# Substitutions in a minibinder against an ArpU family transcriptional regulator

The target was an ArpU family transcriptional regulator.

Target sequence: MVKTASKVNDFLHNDLKEYLANAGMHKADLSSPQLTPDAVSHSNSNSAEDNIMKIFDYENKCWAVGCAINNCNKINRQILKSSVIKDISDAEQIMNIGYSDRTFYRKKQEALCEFANRIQYWAFKFNTNIEELRVYQSEENCV

Starting binder sequence: DEDEEDEERIEALADRLFNGDLDAEELLEIAKQLTALVKKKKFKDKRLISLAKYARRRAYQADLEEAEEADQ

Predicted complex (target, then binder):
Amino acid sequence: MVKTASKVNDFLHNDLKEYLANAGMHKADLSSPQLTPDAVSHSNSNSAEDNIMKIFDYENKCWAVGCAINNCNKINRQILKSSVIKDISDAEQIMNIGYSDRTFYRKKQEALCEFANRIQYWAFKFNTNIEELRVYQSEENCV
Amino acid sequence: DEDEEDEERIEALADRLFNGDLDAEELLEIAKQLTALVKKKKFKDKRLISLAKYARRRAYQADLEEAEEADQ
Repeated sequence: MVKTASKVNDFLHNDLKEYLANAGMHKADLSSPQLTPDAVSHSNSNSAEDNIMKIFDYENKCWAVGCAINNCNKINRQILKSSVIKDISDAEQIMNIGYSDRTFYRKKQEALCEFANRIQYWAFKFNTNIEELRVYQSEENCV
Repeated sequence: DEDEEDEERIEALADRLFNGDLDAEELLEIAKQLTALVKKKKFKDKRLISLAKYARRRAYQADLEEAEEADQ
């Protein structure tokens, strides 16, 4: 639970930035996608083809992440969007909502865990691969 | 032959994409099939790549709208 939430938080603040950069996308695209493609790549060599394949796959990863966030329950989705897309600090979210610190961090942990539960489905739907974010060891040890 | 069959599939998928009234799941299925064709053509058909990218963006937008409507 705590390890899963920590792993998801690191992923959303580091790996997602990498995906966006390699895809030529901005996280604002996850709220308002552009329906016209940025540009058709000019083909010139095998490295151009490899570049197109790389961009193509990183775009899929970005859409999968966005869909995983968007399909979380309403409260969890709002926390994830505020933290990841809007870059609103935890302190600012706490102040705006009126939660106690303890309540906010409990709800944020729930949101991060829900994302971990949903991301593999969306990676599959977009024909891409994203690492498993759920940490199973504590759950398996209890059985 | 196989190339002609693929071109017919691409045209059928494009027709559905531009002329259909599709939900997110249908758009994702079209995007999946176009992506498979992009890979089969070894990323050399620029128009097909653009079409696949467009279908994915349409699917993403439809899913976002459906999720927001479900909050109603």

All structures and effects described here came from computational prediction, and binding was never measured.

## 1. K42G

K42G was predicted to be neutral. The binder's K42 sat in a loop and only grazed target E49, as did the glycine. Despite their opposite charges, the lysine and glutamate had formed no salt bridge, so there was probably little to lose. The starting design remained the current lead.

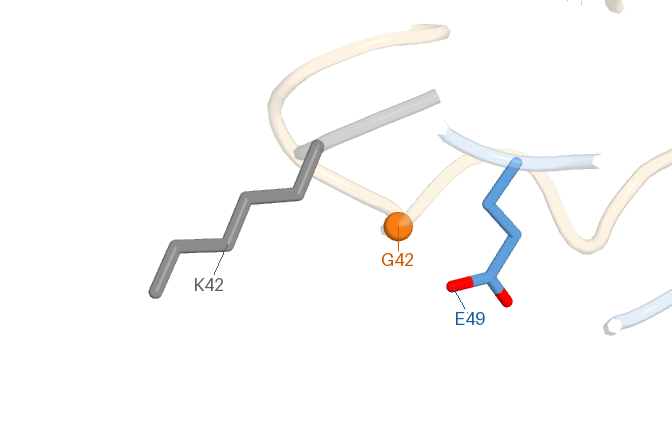
K42G near target E49, with the old side chain in gray, the new one in orange and target residues in blue. In every panel, a dashed line is a polar contact in that particular model; some don't hold up in repeat predictions, and the text doesn't count them.

## 2. D71N

With D71N, predicted affinity was lower, and the mutant was set aside. Near the end of binder helix 3, D71 had rested against target K74 and formed a salt bridge with target R77. Asparagine still touched R77 but could not pair with its charge, the likely cause of the decline. Farther off, binder V38 and I49 lost contact with target F56.

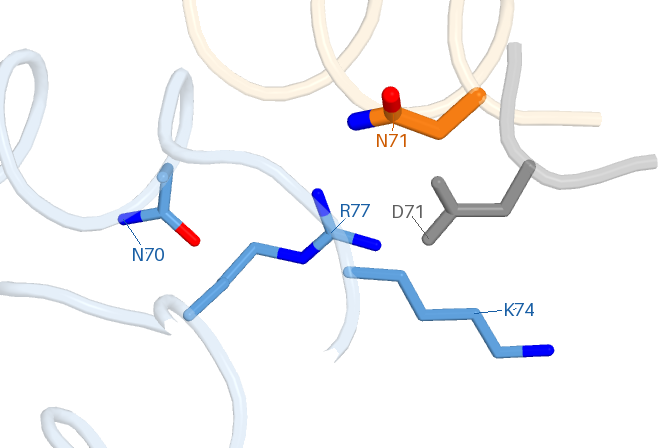
D71N with target N70, K74 and R77.

## 3. E68V

E68V underperformed the current lead by a wide margin in silico. The glutamate, in binder helix 3, had only brushed target K81, and valine made no lasting contact. So faint an interaction hardly explained the size of the effect. Valine's poor fit to helices may have contributed, as may the removal of a negative charge near K81.

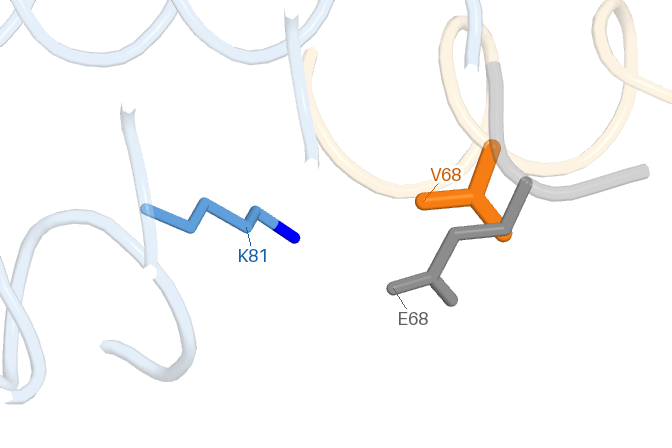
E68V near target K81.

## 4. R58Y

R58Y left predicted affinity essentially unchanged. Arginine and tyrosine alike only skimmed target L35 from binder helix 3, so the ring found little surface to cover. The neighboring binder R57 gained contacts with target Q34 and L35, without evident benefit, and the substitution was not kept.

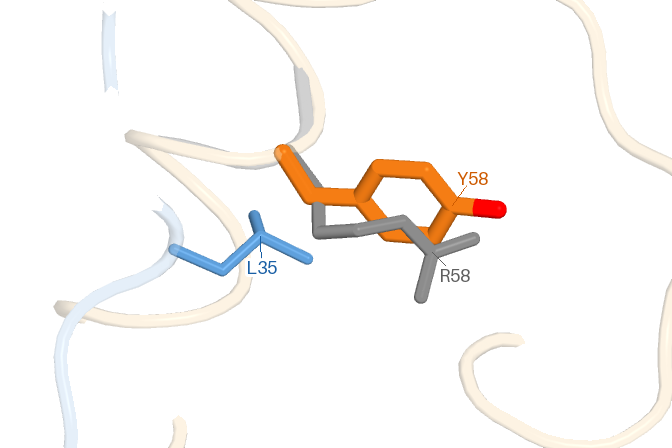
R58Y beside target L35.

## 5. L28Y

L28Y was predicted to be strongly deleterious and was dropped. In binder helix 2, L28 had lain against target K125 and F126. Tyrosine kept both and reached target W122, while binder E25 gained a salt bridge to K125. These added contacts did not account for the loss. One possibility was that the polar hydroxyl sat poorly in this largely aromatic patch.

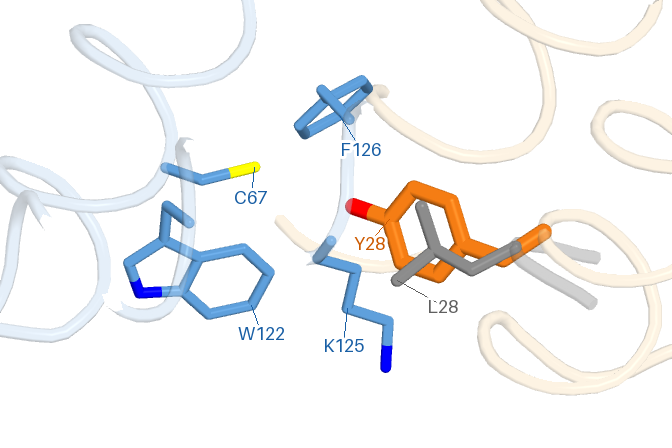
L28Y with target C67, W122, K125 and F126.

## 6. K53R

The K53R mutant outperformed the starting design in silico and became the current lead. From binder helix 3, lysine had leaned on target F56 and E59 and formed a salt bridge with the latter. Arginine retained the F56 contact and the bridge, so no new partner explained the gain. Its flat guanidinium group may simply have been better suited to a site offering both an aromatic ring and a carboxylate.

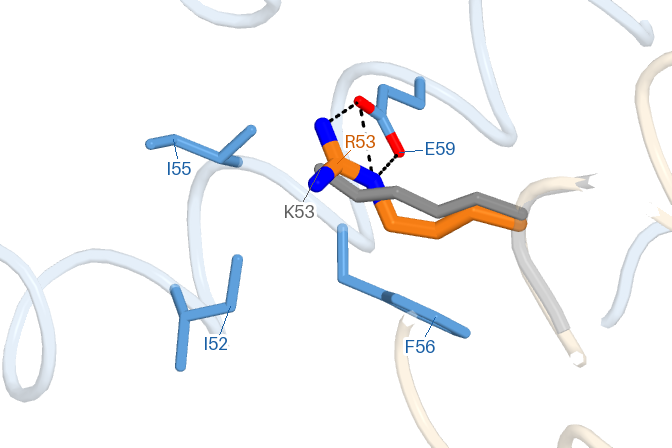
K53R with target I52, I55, F56 and E59.

## 7. V38T

V38T was expected neither to help nor to hurt. The valine in binder helix 2 had touched target F56, whereas threonine, similar in shape but more polar, had no persistent partner. This suggested that V38 was a dispensable member of the group around F56. The current lead, carrying only K53R, stayed in place.

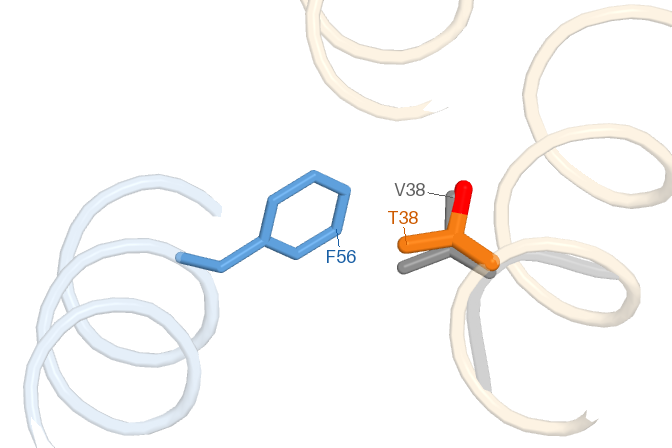
V38T next to target F56.

## 8. L28P

Predicted affinity was far lower with L28P. In the current lead, binder L28 nestled against target W122 and F126, and proline held neither. The binder also settled differently on the target: its F43 and I49 left target F56, and its Y60 lost a hydrogen bond to target N70. Proline lacks the backbone NH needed within a helix, so it probably disturbed helix 2 as well as removing a hydrophobic contact.

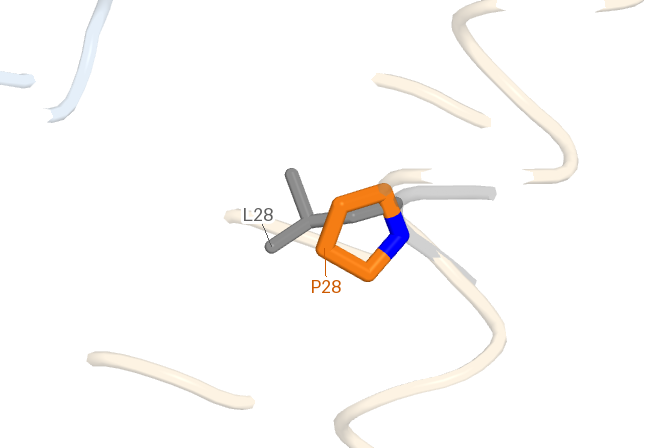
L28P, with the old binder laid onto the new pose and no target residue near enough to be drawn.

## 9. D71W

D71W was expected to hurt substantially. The tryptophan spread over target N71, C72, N73 and R77 and made a hydrogen bond to the C72 backbone, but the aspartate's salt bridge with R77 was gone. As with asparagine, the lost charge was the likely problem, and covering more of this mostly polar surface did not compensate. The binder kept D71.

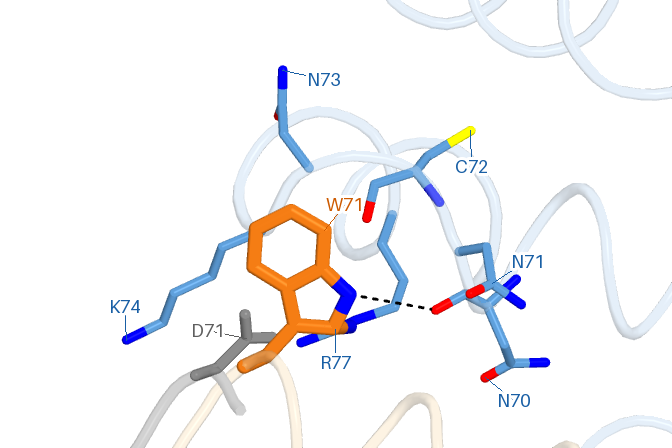
D71W with target N71, C72, N73, K74 and R77.

## 10. L28F

L28F performed on a par with the current lead in silico and was not adopted. Phenylalanine preserved the leucine's contacts with target W122 and F126 and added target K125, which also paired with binder E25. Tyrosine had made these same contacts on the starting design and fared much worse. The site evidently had room for a ring, which pointed to the hydroxyl as the liability.

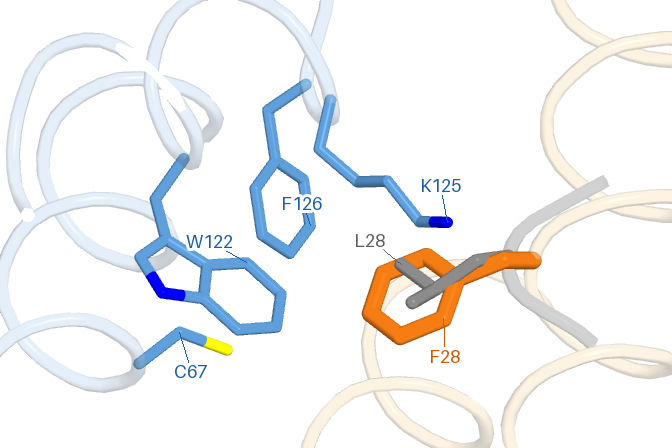
L28F with target C67, W122, K125 and F126.

## 11. R57F

The R57F mutant fell far short of the current lead in silico. In binder helix 3, R57 had lain against target W63 and donated a hydrogen bond to the backbone of target Q34. Phenylalanine gave up both interactions and lay along the target loop at P33, Q34 and L35, and the binder moved to a different position. The arginine probably helped to fix the binder's placement by linking loop and helix, which a ring with no hydrogen-bond donor could not do in the same way.

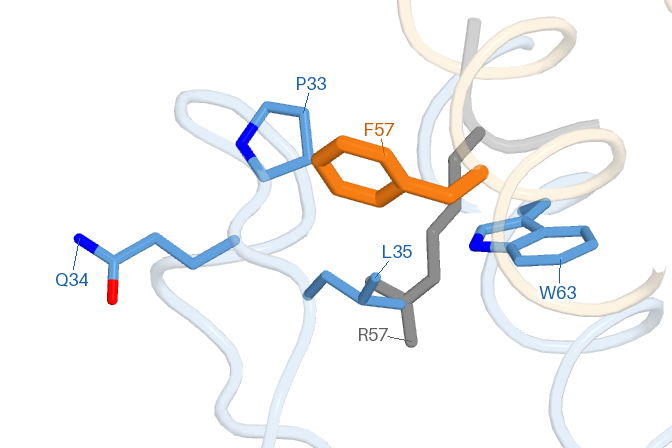
R57F with target P33, Q34, L35 and W63.

## 12. L64Q

L64Q made no appreciable difference to predicted affinity. Glutamine maintained the leucine's contact from binder helix 3 to target N70 and added hydrogen bonds to the backbone of target L30 and S31. Such bonds often just replace those made with water, which may be why they brought no net gain. Leucine was retained.

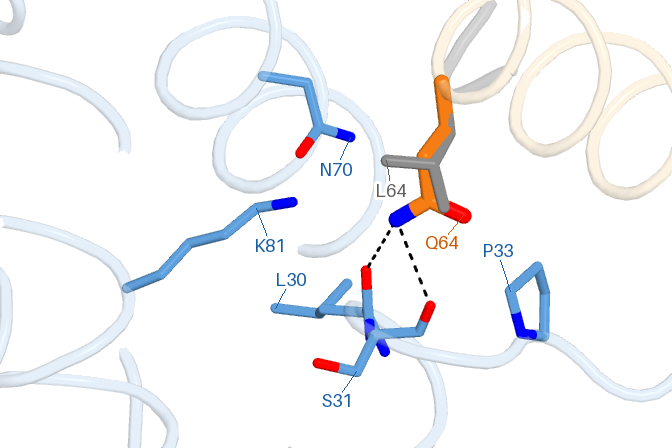
L64Q with target L30, S31, P33 and N70.

## 13. D63N

D63N was predicted to be deleterious. At this position in binder helix 3, both aspartate and asparagine touched target C67 and hydrogen-bonded to target N71, so the contacts offered no explanation. The aspartate's charge may have been useful at longer range, since it had paired with target K125 in several earlier mutants. The current lead was unchanged.

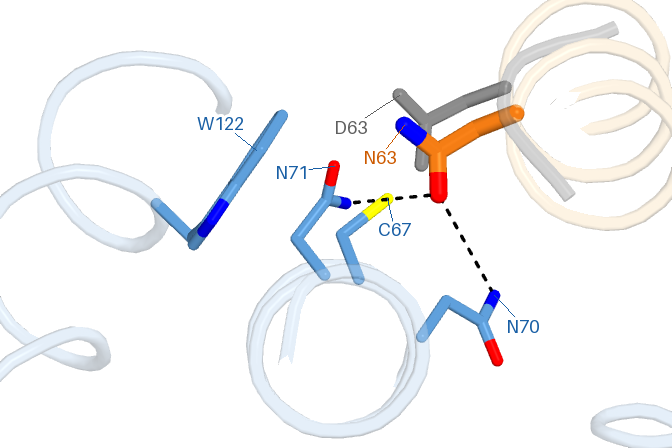
D63N with target C67, N70, N71 and W122.

## 14. D71L

D71L lowered predicted affinity sharply. Leucine met target N71, C72 and N73 in place of K74 and R77, and the binder was repositioned, with its F43 and I49 coming away from target F56. An amide, an aromatic and an aliphatic side chain had now all underperformed aspartate here. Each lacked the salt bridge to R77, which strengthened the case that the negative charge mattered.

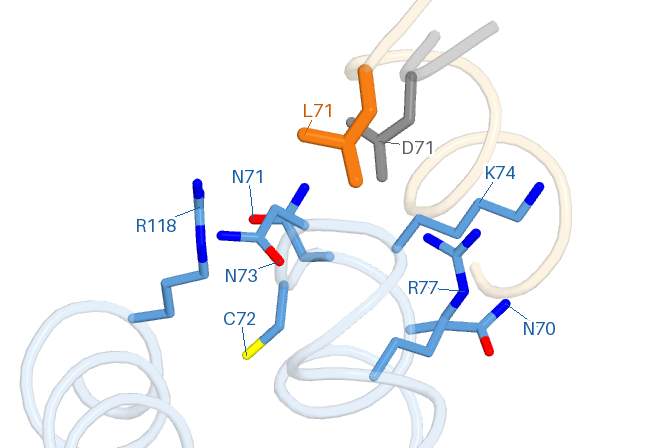
D71L with target N71, C72, N73, K74 and R77, with the old binder laid onto the new pose.

## 15. Y54F

The predicted effect of Y54F was negligible. In the current lead, Y54 of binder helix 3 rested on target P37, while phenylalanine made only a glancing contact with target L35. Neither the hydroxyl nor the P37 contact appeared to contribute much, and the tyrosine stayed.

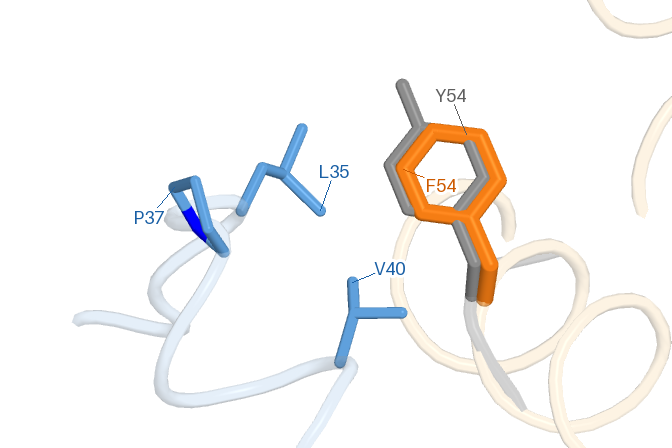
Y54F with target L35, P37 and V40.

## 16. K46L

K46L matched the current lead in silico and was not carried forward. The lysine, early in binder helix 3, had formed a salt bridge with target E49. Leucine exchanged this for marginal contacts with target V40 and I52. Unlike the bridge to R77, this one seemed expendable, perhaps because it lay at the edge of the interface.

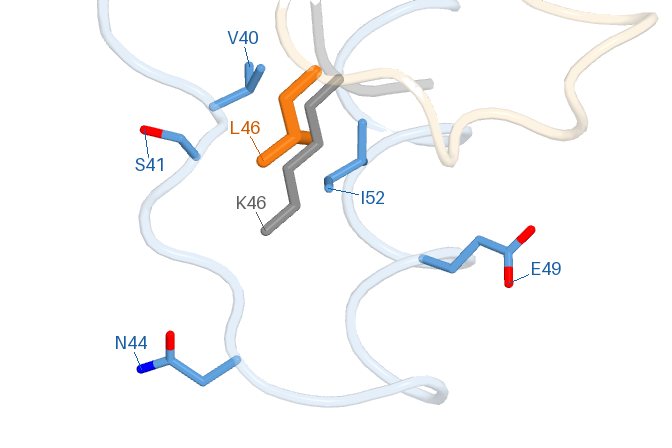
K46L with target V40, E49 and I52.

## 17. L28Y

On the K53R background, L28Y was expected to hurt badly, as it had on the starting design. Tyrosine again covered target W122, K125 and F126, where leucine had touched W122 and F126, and binder E25 again paired with K125. Because phenylalanine had been neutral on this same background, the comparison now isolated the hydroxyl. It may have been buried without a hydrogen-bond partner, or crowded by its neighbors.

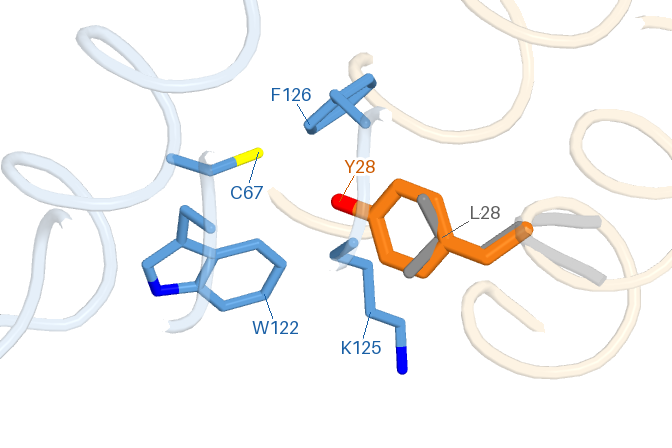
L28Y in the K53R binder, with target C67, W122, K125 and F126.

## 18. D63Y

D63Y was predicted to be beneficial, and K53R/D63Y became the current lead. Tyrosine gave up the aspartate's hydrogen bond to target N71, kept the contact with C67 and extended to W122, K125 and F126. Around it, binder E25 formed a salt bridge with target K125, K32 hydrogen-bonded to that lysine's backbone, and L28 traded W122 for K125.

Filling this aromatic patch with a ring plausibly outweighed the lost charge and hydrogen bond, which asparagine's small side chain had no means of improving on. The gain came even though binder F43 and I49 parted from target F56, so losing those contacts was not in itself a sign of a poorer design.

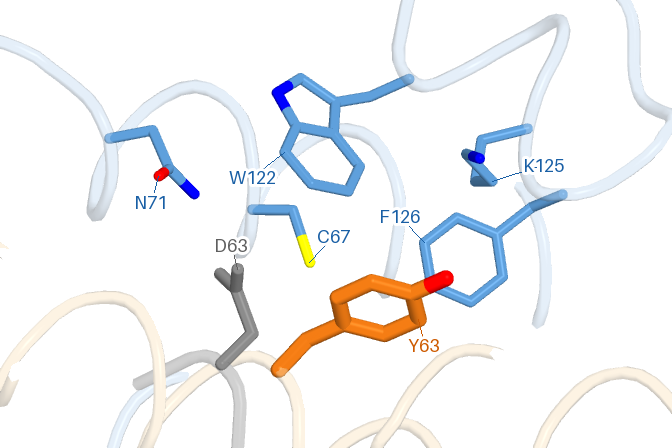
D63Y with target C67, N71, W122, K125 and F126.

## 19. Y63R

Y63R greatly underperformed the current lead in silico, so tyrosine was kept. Arginine still reached target C67 and W122, but it lost F126 and placed a positive charge close to target K125. The hydrogen bond from binder K32 to the K125 backbone also disappeared. Charge repulsion and poorer coverage of the aromatic patch probably both contributed.

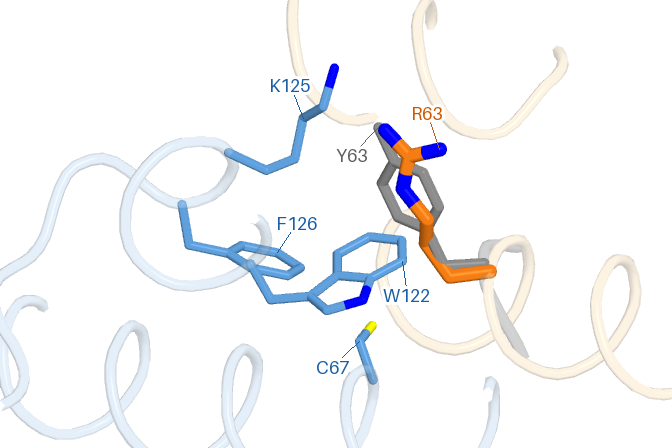
Y63R with target C67, W122, K125 and F126.

## The final design and what the predictions favored

The best design was K53R/D63Y. Its predicted affinity was far higher than that of the starting binder, and its interface was modelled with confidence.

Final binder sequence: DEDEEDEERIEALADRLFNGDLDAEELLEIAKQLTALVKKKKFKDKRLISLARYARRRAYQAYLEEAEEADQ

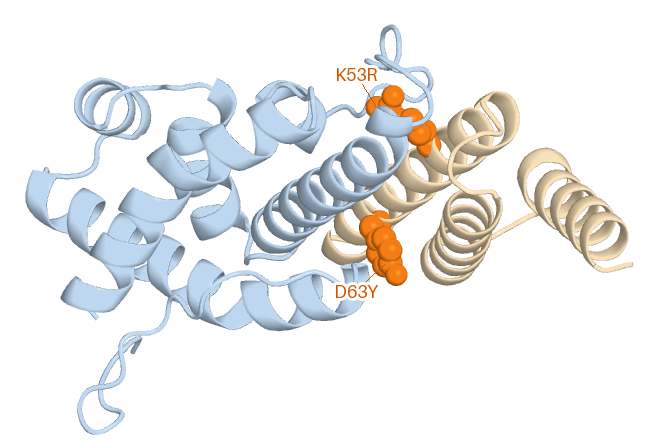
The whole final complex, with the target in pale blue, the binder in pale orange and the side chains changed by K53R/D63Y as orange spheres.

Binder helix 3 carried most of the interface. Around target F56, E59 and W63, the predictions favored arginines. In the final model, binder R53, R56 and R57 each lay against one of these aromatic rings and formed a salt bridge with E59, and R57 also held the backbone of target Q34. Binder Y60 sat among target L30, P33, W63, G66 and C67, while binder T35 and F43 covered target M53. R56, Y60, T35 and F43 were never substituted, so their importance rested on contacts alone.

At the patch formed by target C67, W122, K125 and F126, the predictions favored tyrosine at binder position 63 and a nonpolar residue, leucine or phenylalanine, at position 28. Near the binder's C-terminus they favored acidic residues: aspartate at 71, facing target R77, and, for less clear reasons, glutamate over valine at 68. Binder positions 38, 42, 46, 54, 58 and 64 each tolerated the one substitution tried.

The predictions argued against tyrosine or proline at binder position 28, phenylalanine at 57, asparagine or arginine at 63, and uncharged residues at 71. Extra contacts alone were a poor guide: the favored side chains were those whose charge and polarity suited the target surface they met.